The target is an HTH dtxR-type domain-containing protein from Candidatus Hadarchaeia, or possibly one domain of it.

Target sequence: MVKVTVTENEARYLKLIYRKQVEDGSLVGTTDLAKWLRVRPATATEVIQNLSRKNMLKYRPYHGVELTGKGIREARKLLRKHRILERLFFDFLKYDVRRSCAEASKIDYHASMDFINDICRAYGHPDQCPCQKTIFSDPLCEKRR

Starting minibinder: DEIETNNGDETDLKLPEDADENTRFRMSIEVVRDGNPQTLTLPDLTLEDAKLLFDHFKKAGEDLAKEGGTLTMRIRRVQ

The two are predicted to dock like this:
Amino acid sequence: MVKVTVTENEARYLKLIYRKQVEDGSLVGTTDLAKWLRVRPATATEVIQNLSRKNMLKYRPYHGVELTGKGIREARKLLRKHRILERLFFDFLKYDVRRSCAEASKIDYHASMDFINDICRAYGHPDQCPCQKTIFSDPLCEKRR
Amino acid sequence: DEIETNNGDETDLKLPEDADENTRFRMSIEVVRDGNPQTLTLPDLTLEDAKLLFDHFKKAGEDLAKEGGTLTMRIRRVQ
């Protein structure tokens, strides 16, 4: 079965939009995204349009960008991978928070969820990353105690 | 059968050439700082996950060597 997936660059947007919109409670506009991601406004608009076509978000005049239910679920999967890797780098390699985040960003998109779940089990199912953000659960990880 | 590297001193990972999407690997990473070992064992990695981790832990091993620690990776095909 082949699923429509987001690209690595689109995943950067989804994770950031989730953090700003859902965790921080902020309105997220395309100009803000361009600034935060250090890209031209036209580039950010193109990525947002692609994500909208994939039903990951909707653009709403005067409300900015809003994740759909599908977009929220996808962002949580991506953030689980990211935050488990942060936990590993912080606890095992003794990186500080900033370096843990930077290194996790390099590999999180490509890491399989099976691999992430193996790390999660090895670390006793951590519920927070080093920066005190939630590590979302995966049912397959919880069933394999 | 087992590949071992220390502090990133190997330049290339030589995994079996017949490995495919169904092949699995066990990886063990040991870090020793001030005589205190910590070990991570990942029992069931795909080829792509193993390559990804090797690249990152190789770099980490090079950095750890500068601080006087050791990082050892051991990789083998799962039976």

No binding was measured; every structure and outcome here is a computer prediction.

If we give the starting binder Gln38Tyr + Phe57Leu + Leu71Met, do we lose affinity? Yes, predicted affinity falls. Binder Phe57, in the first helix, rests against target Phe92 and Leu93, whereas the smaller leucine only grazes Leu93, and binder Ala60 loses its hold on Leu93 too. The strand residues Tyr38 and Met71 keep their predecessors' contacts. Thinner hydrophobic packing is a plausible cause, and the starting design remains the baseline.

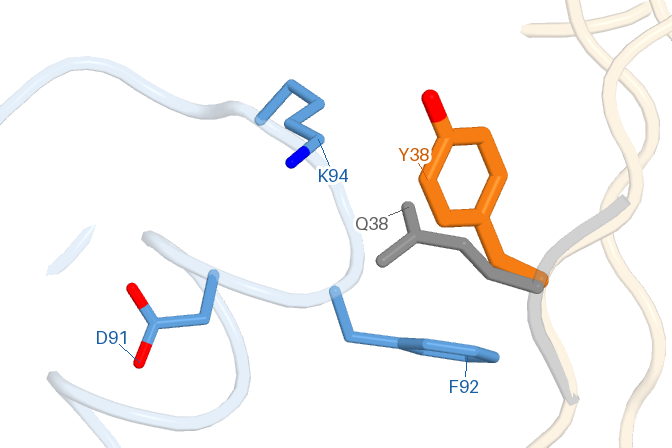
Gln38Tyr beside target Asp91, Phe92 and Lys94, with the old side chain gray, the new one orange and target residues blue. Each close-up shows one of several predicted models, with close polar atoms joined by dashes; the text follows the consensus of the predictions, so the two can differ.

True or false: with Ile29Ser + Val31Ile, the binder no longer binds as well as the baseline. False; it is predicted to bind better. Both positions lie on the binder's second strand. Serine still touches target Phe92, while isoleucine, one carbon larger than valine, reaches Leu93 as well as Phe92. Binder Leu40 also gains target Tyr123. The pair may fit this hydrophobic patch more snugly, and both substitutions enter the baseline.

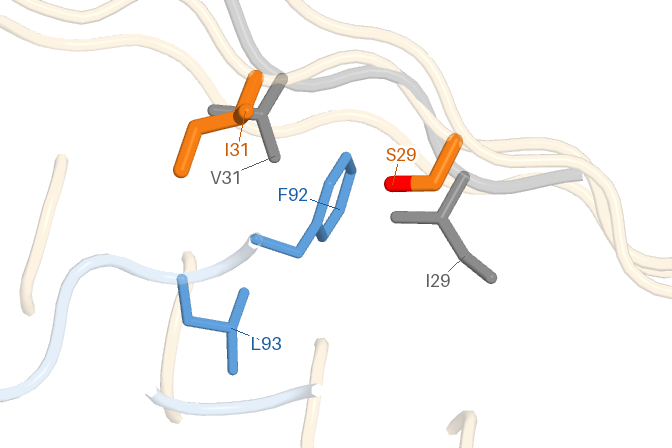
Ile29Ser and Val31Ile with target Phe92 and Leu93.

Would Ser29Asn + Ile31Gly + Gln38His + Leu40Arg hurt how this binder sticks to the target? Yes, it is predicted to hurt badly, and no reliable binding arrangement emerges. All four original residues touch target Phe92. Glycine removes a hydrophobic side chain and arginine brings a charge to a nonpolar spot, so the packing around that ring probably collapses.

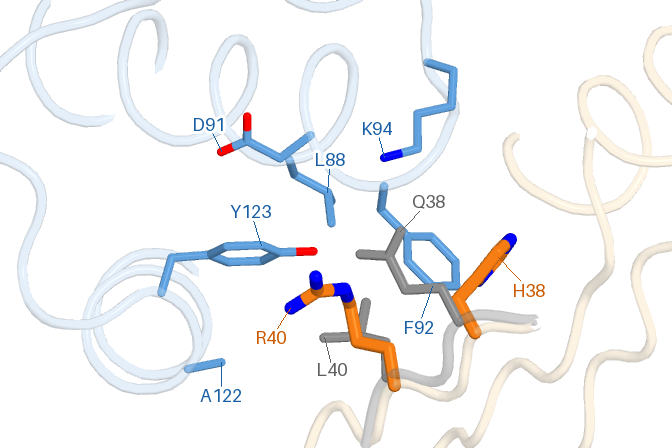
Gln38His and Leu40Arg, overlaid on the earlier design's pose, near target Leu88, Phe92, Lys94 and Tyr123.

If we make Leu40Thr + Phe57Tyr, does affinity drop? Yes, the predicted drop is steep, again without a dependable pose. In the baseline, Leu40 on the third strand lies against target Phe92 and Tyr123, and Phe57 against Phe92 and Leu93. Threonine is shorter than leucine, and both replacements add a hydroxyl, which can be costly to bury without a hydrogen-bond partner. Either could be responsible.

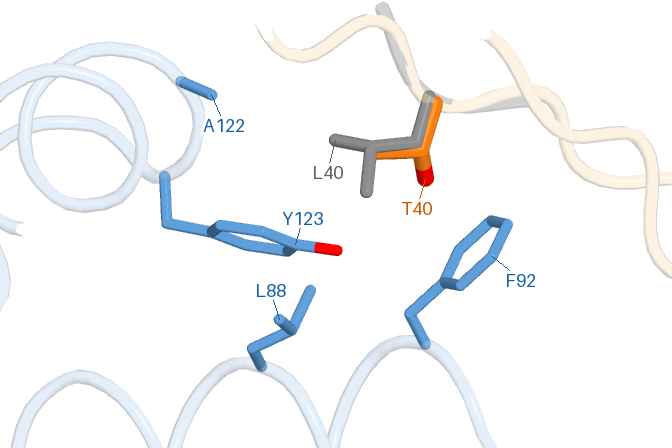
Leu40Thr, placed on the earlier design's pose, among target Leu88, Phe92, Ala122 and Tyr123.

True or false: Arg33Leu + Leu45Phe leaves the binder with a weaker grip than the baseline. True, it is expected to bind less well. Leucine at strand position 33 still touches target Lys94 but cannot make arginine's hydrogen bond to the Leu93 backbone. In a binder loop, Phe45 meets target Phe115 just as leucine does. Several packing contacts appear elsewhere, so the contacts alone do not settle the cause.

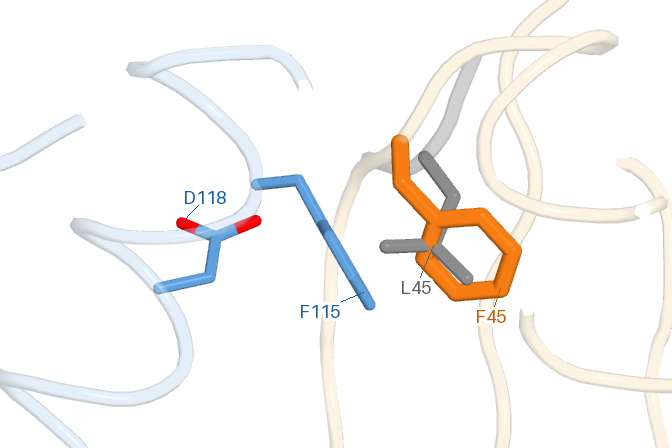
Leu45Phe next to target Phe115 and Asp118.

Would Ser28Thr + Gln38Asp + Leu47Tyr + Leu64Ile weaken binding? No, it should actually help, according to the prediction. Only position 38 touches the target steadily, and aspartate keeps its contact with Phe92 while giving up glutamine's hydrogen bond to Lys94. Elsewhere, binder Leu42 picks up target Phe115 and binder Phe57 picks up Leu88. A subtle resettling may explain the gain, though no single substitution can be credited. All four join the baseline.

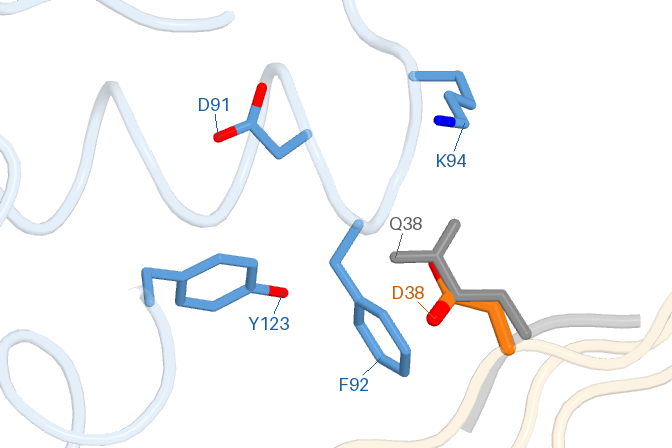
Gln38Asp with target Asp91, Phe92, Lys94 and Tyr123.

If we make Asp38Glu + Leu42Met + Leu52Tyr, do we lose affinity? Yes, modelled affinity goes down. The longer Glu38 forms a salt bridge with target Lys94, and Met42 keeps leucine's contacts with Phe115, Asp118 and Ile119. In the binder's helix, however, Leu52 nestles against target Ile107, His110 and Ala111, and tyrosine retains only Ile107. Binder Asp49 also loses its hydrogen bond to the target Ser112 backbone, suggesting that the bulky ring disturbs this end of the interface.

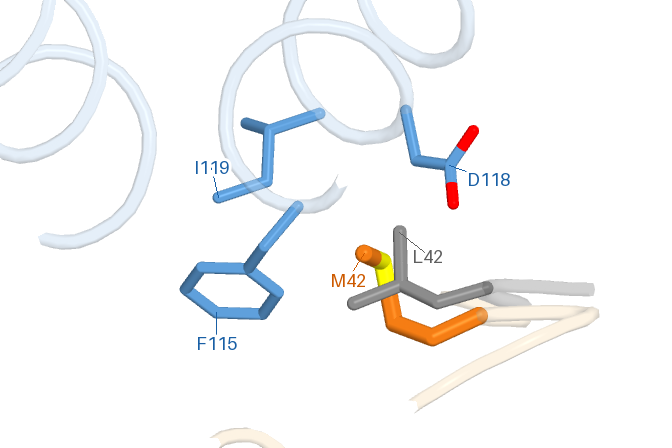
Leu42Met against target Phe115, Asp118 and Ile119.

True or false: with Leu52Tyr + His56Gln, binding falls short of the baseline. True, and by a wide margin in the prediction. Tyr52 touches target Phe89 and Ile107 but again abandons His110 and Ala111, and binder Asp49 again loses its backbone hydrogen bond. One helical turn along, His56 lies against target Phe89, Tyr95 and Glu103 and hydrogen-bonds to Glu103; glutamine merely brushes them. The recurring losses make Tyr52 a suspect, though Gln56 may contribute.

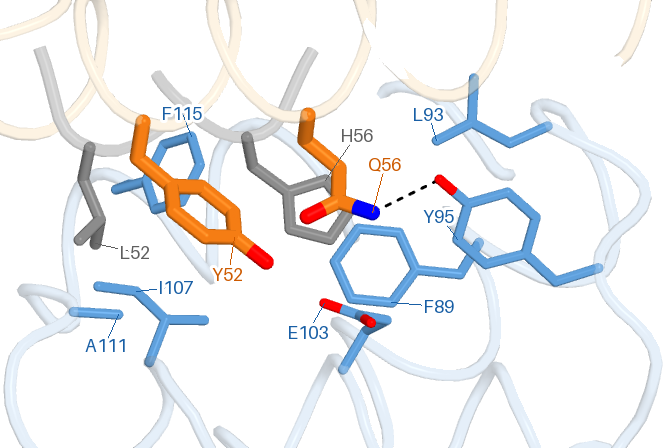
Leu52Tyr and His56Gln among target Phe89, Tyr95, Glu103, Ile107 and Ala111.

Would Asp44Pro + Ala60Lys hurt the binder's hold on the target? Yes, it is predicted to hurt. Loop position 44 hardly touches target Asp118 either way. Lys60, in the helix, keeps alanine's contact with target Leu93 and adds Tyr95, but brings its positive charge close to Arg99. That repulsion may outweigh the added packing, especially as binder Ile31 also slips off Leu93.

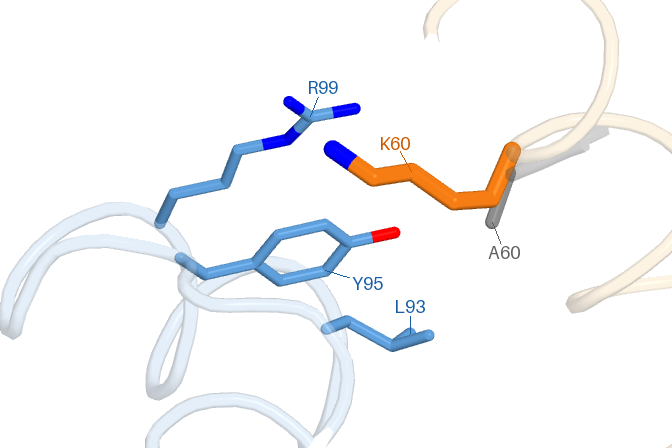
Ala60Lys near target Leu93, Tyr95 and Arg99.

If we make Asp38Phe + Leu53Val + His56Phe, does affinity suffer? Yes, computed affinity falls sharply. Phe38 adds contact with target Tyr123, and Val53 still touches Phe115. Phe56 gains target Leu93 and Ile107 but cannot hydrogen-bond to Glu103. Meanwhile, binder Leu40 loses Tyr123, and binder Phe57 and Ala60 lose Leu93. The new rings seem to displace existing packing, so more hydrophobic bulk need not mean a better fit.

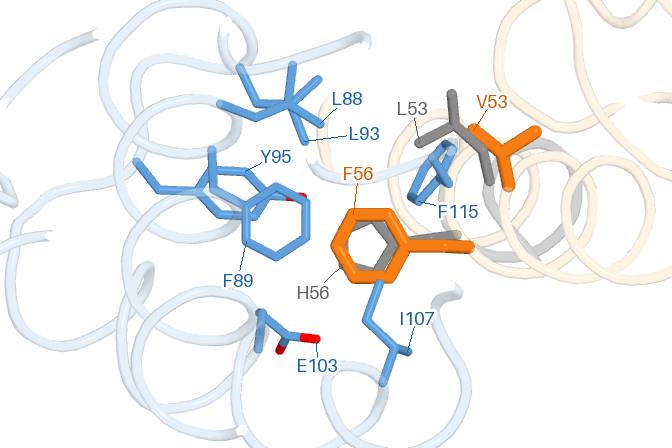
Leu53Val and His56Phe with target Phe89, Leu93, Glu103, Ile107 and Phe115.

True or false: with Ile31Leu + Asp49Asn, the binder no longer matches the baseline. True, it is predicted to bind far less well. Leu31 keeps isoleucine's contacts with target Phe92 and Leu93. Asp49, early in the binder's helix, hydrogen-bonds to both the side chain and the backbone of target Ser112, and asparagine loses the backbone bond. A carboxylate accepts hydrogen bonds more strongly than a neutral amide, which may matter here, although the altered branching at position 31 could also count.

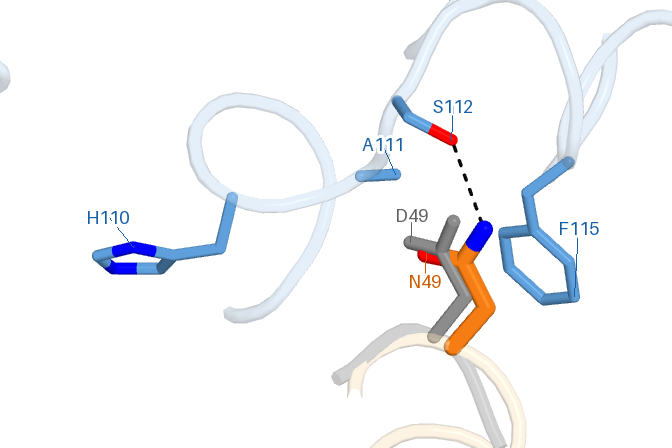
Asp49Asn beside target His110, Ala111, Ser112 and Phe115.

Would Ala60Gly + Leu71Met make the binder stick less well? Yes, weaker binding is predicted. Without alanine's methyl group, position 60 leaves target Leu93 and only skims Tyr95; glycine also tends to destabilize helices. Met71, on the fourth strand, makes only glancing contact with target Phe92 and Leu93, while binder Ile31 loses Leu93. Poorer coverage of that leucine is a likely explanation.

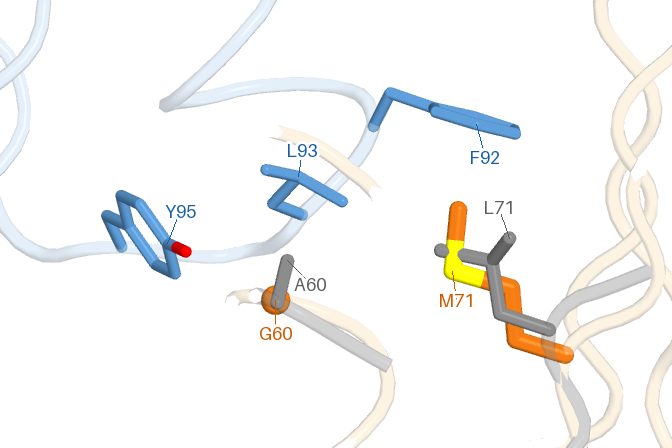
Ala60Gly and Leu71Met with target Phe92, Leu93 and Tyr95.

If we make Asp38Glu + His56Ala + Val78Ile, do we lose affinity? No, predicted affinity is about the same, and the baseline stays. Ala56 touches only target Phe89, giving up Tyr95 and the hydrogen bond to Glu103. Glu38 again pairs with target Lys94, and loop position 78 makes no lasting contact. Either the salt bridge compensates or histidine contributes little. Losing its hydrogen bond therefore seems insufficient to explain the earlier designs with Gln56 and Phe56.

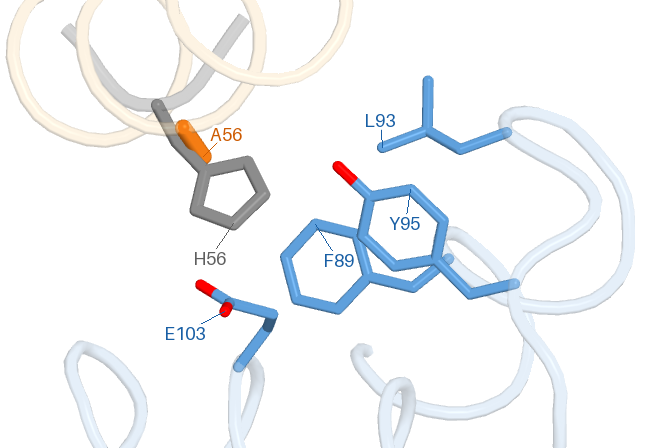
His56Ala near target Phe89, Leu93, Tyr95 and Glu103.

True or false: Arg33Lys + Leu45Gln makes for a poorer binder than the baseline. False; it is expected to bind about as well, so neither substitution is adopted. Lys33 stays against target Lys94 but drops the hydrogen bond to the Leu93 backbone. Gln45 trades packing on target Phe115 for a hydrogen bond to Asp118. Apparently the bond from position 33 is dispensable in this combination, and the loop can accept a polar residue.

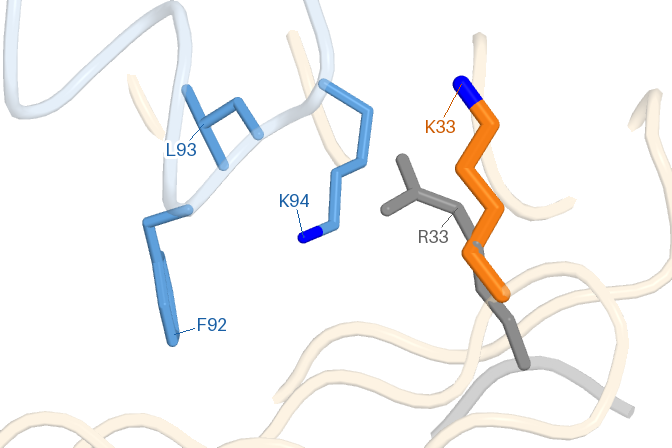
Arg33Lys beside target Phe92, Leu93 and Lys94.

Would Arg33Tyr + Leu40Gln + Pro43Asn hurt binding? Yes, the predicted harm is large, and the binder shifts on the target. Tyr33 has no stable contact, Gln40 exchanges target Tyr123 for Asp91 while keeping Phe92, and Asn43 leaves proline's place against Asp118. Binder Ile31 and Asp38 slide from target Phe92 toward Lys94. Every polar replacement for Leu40 so far has accompanied a lost or shifted pose, suggesting that this leucine helps anchor the sheet.

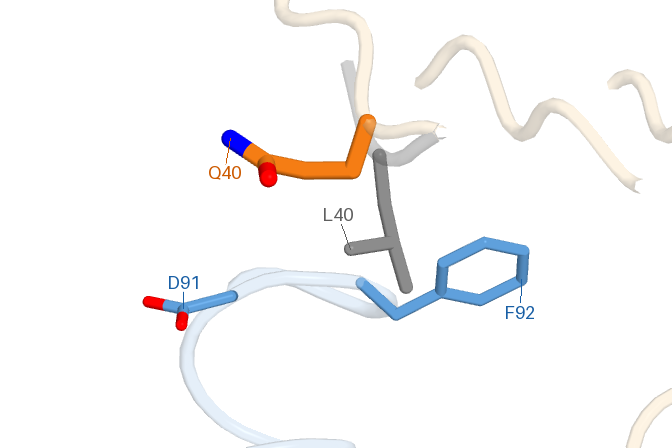
Leu40Gln with target Asp91 and Phe92, the old binder overlaid on the new pose.

If we make Arg33Ser + Asp38His + Asp49Asn + Leu52Ile, is affinity lost? Yes, much of it, in the prediction. Ser33 and His38 only graze target Lys94 and Phe92, respectively. Asn49 still touches target Phe115 but now makes no hydrogen bond to Ser112. Ile52, though an isomer of leucine, keeps only Ile107 and loses His110 and Ala111. Both sheet and helix appear to loosen, so the blame cannot be assigned to one substitution.

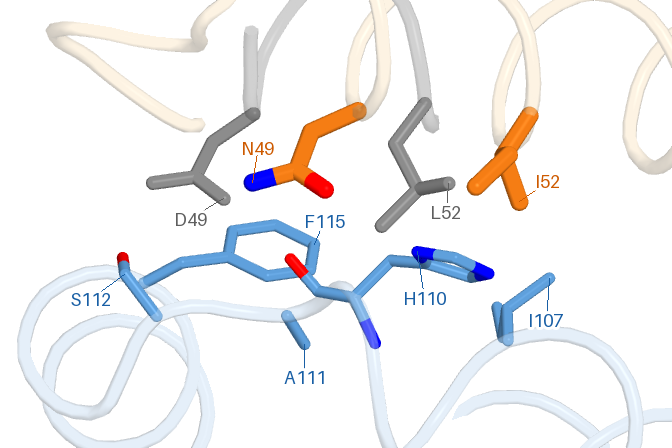
Asp49Asn and Leu52Ile with target Ile107, His110, Ala111, Ser112 and Phe115.

True or false: with Ile3Val + Ile31Phe + Asp49Gln, the binder holds on less well than the baseline. True; predicted binding is far worse, with no trustworthy pose. Ile3, on the first strand, has no regular target contact to lose. Phenylalanine may be too large for Ile31's place against target Phe92 and Leu93, while glutamine, longer than aspartate and uncharged, may fail to engage Ser112. Without a pose, these remain guesses.

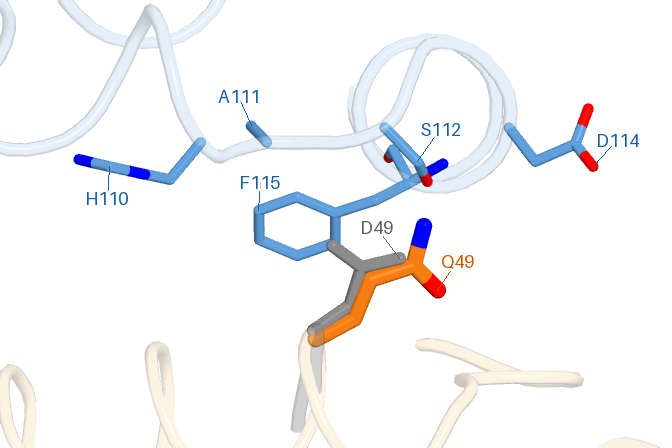
Asp49Gln, superimposed on the earlier design's pose, near target His110, Ala111, Ser112, Asp114 and Phe115.

Would Ile3Val + Asn6Lys + His56Arg hurt how this binder sticks? No, it is predicted to help. Positions 3 and 6 make no sustained target contact. Arg56 keeps target Phe89, exchanges Tyr95 for Ile107, and turns histidine's hydrogen bond with Glu103 into a salt bridge. Its long chain and charged tip plausibly suit this mixed surface, despite the like charge of target Lys106 nearby, though arginine is not tested alone. All three substitutions are kept.

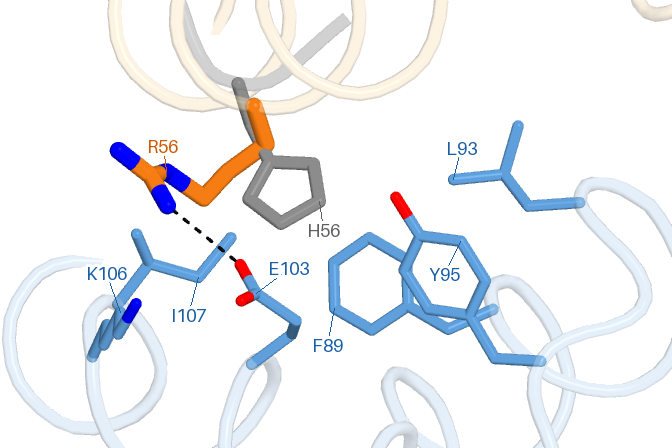
His56Arg among target Phe89, Tyr95, Glu103, Lys106 and Ile107.

That design is the best overall, predicted to bind far better than the start and with a confidently modelled interface. It carries Ile3Val + Asn6Lys + Ser28Thr + Ile29Ser + Val31Ile + Gln38Asp + Leu47Tyr + His56Arg + Leu64Ile.

Final sequence: DEVETKNGDETDLKLPEDADENTRFRMTSEIVRDGNPDTLTLPDLTYEDAKLLFDRFKKAGEDIAKEGGTLTMRIRRVQ

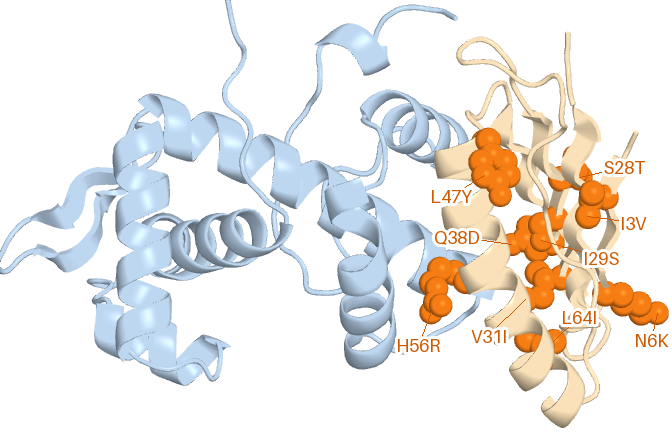
The whole final complex, with the target pale blue, the binder pale orange and side chains that differ from the start as orange spheres.

So what does this target want from a binder? Since every design combines substitutions, the lessons for individual positions are inferences. The predictions favor well-fitted hydrophobic side chains around target Phe92 and Leu93: binder Ile31 and Leu40 from the sheet, and Phe57 and Ala60 from the helix, with small Ser29 and Asp38 alongside. They favor binder Leu52 against target Ile107, His110 and Ala111, and retain Leu45 and Leu53 against Phe115, with Leu42 and Pro43 against Asp118.

Among polar contacts, the predictions favor binder Asp49 hydrogen-bonding to target Ser112 and Arg56 pairing with Glu103, and they retain the salt bridge from binder Asp63 to target Arg99. Position 33 fares best with a long, basic side chain, while position 45 seems able to take glutamine.

They disfavor polar residues at binder position 40, amides at 49, rings at 38, and lysine or glycine at 60. Even close relatives of Ile31, Leu52 and Phe57 appear only in designs predicted to bind less well, so at those positions the predictions favor keeping the shape as well as the hydrophobic character.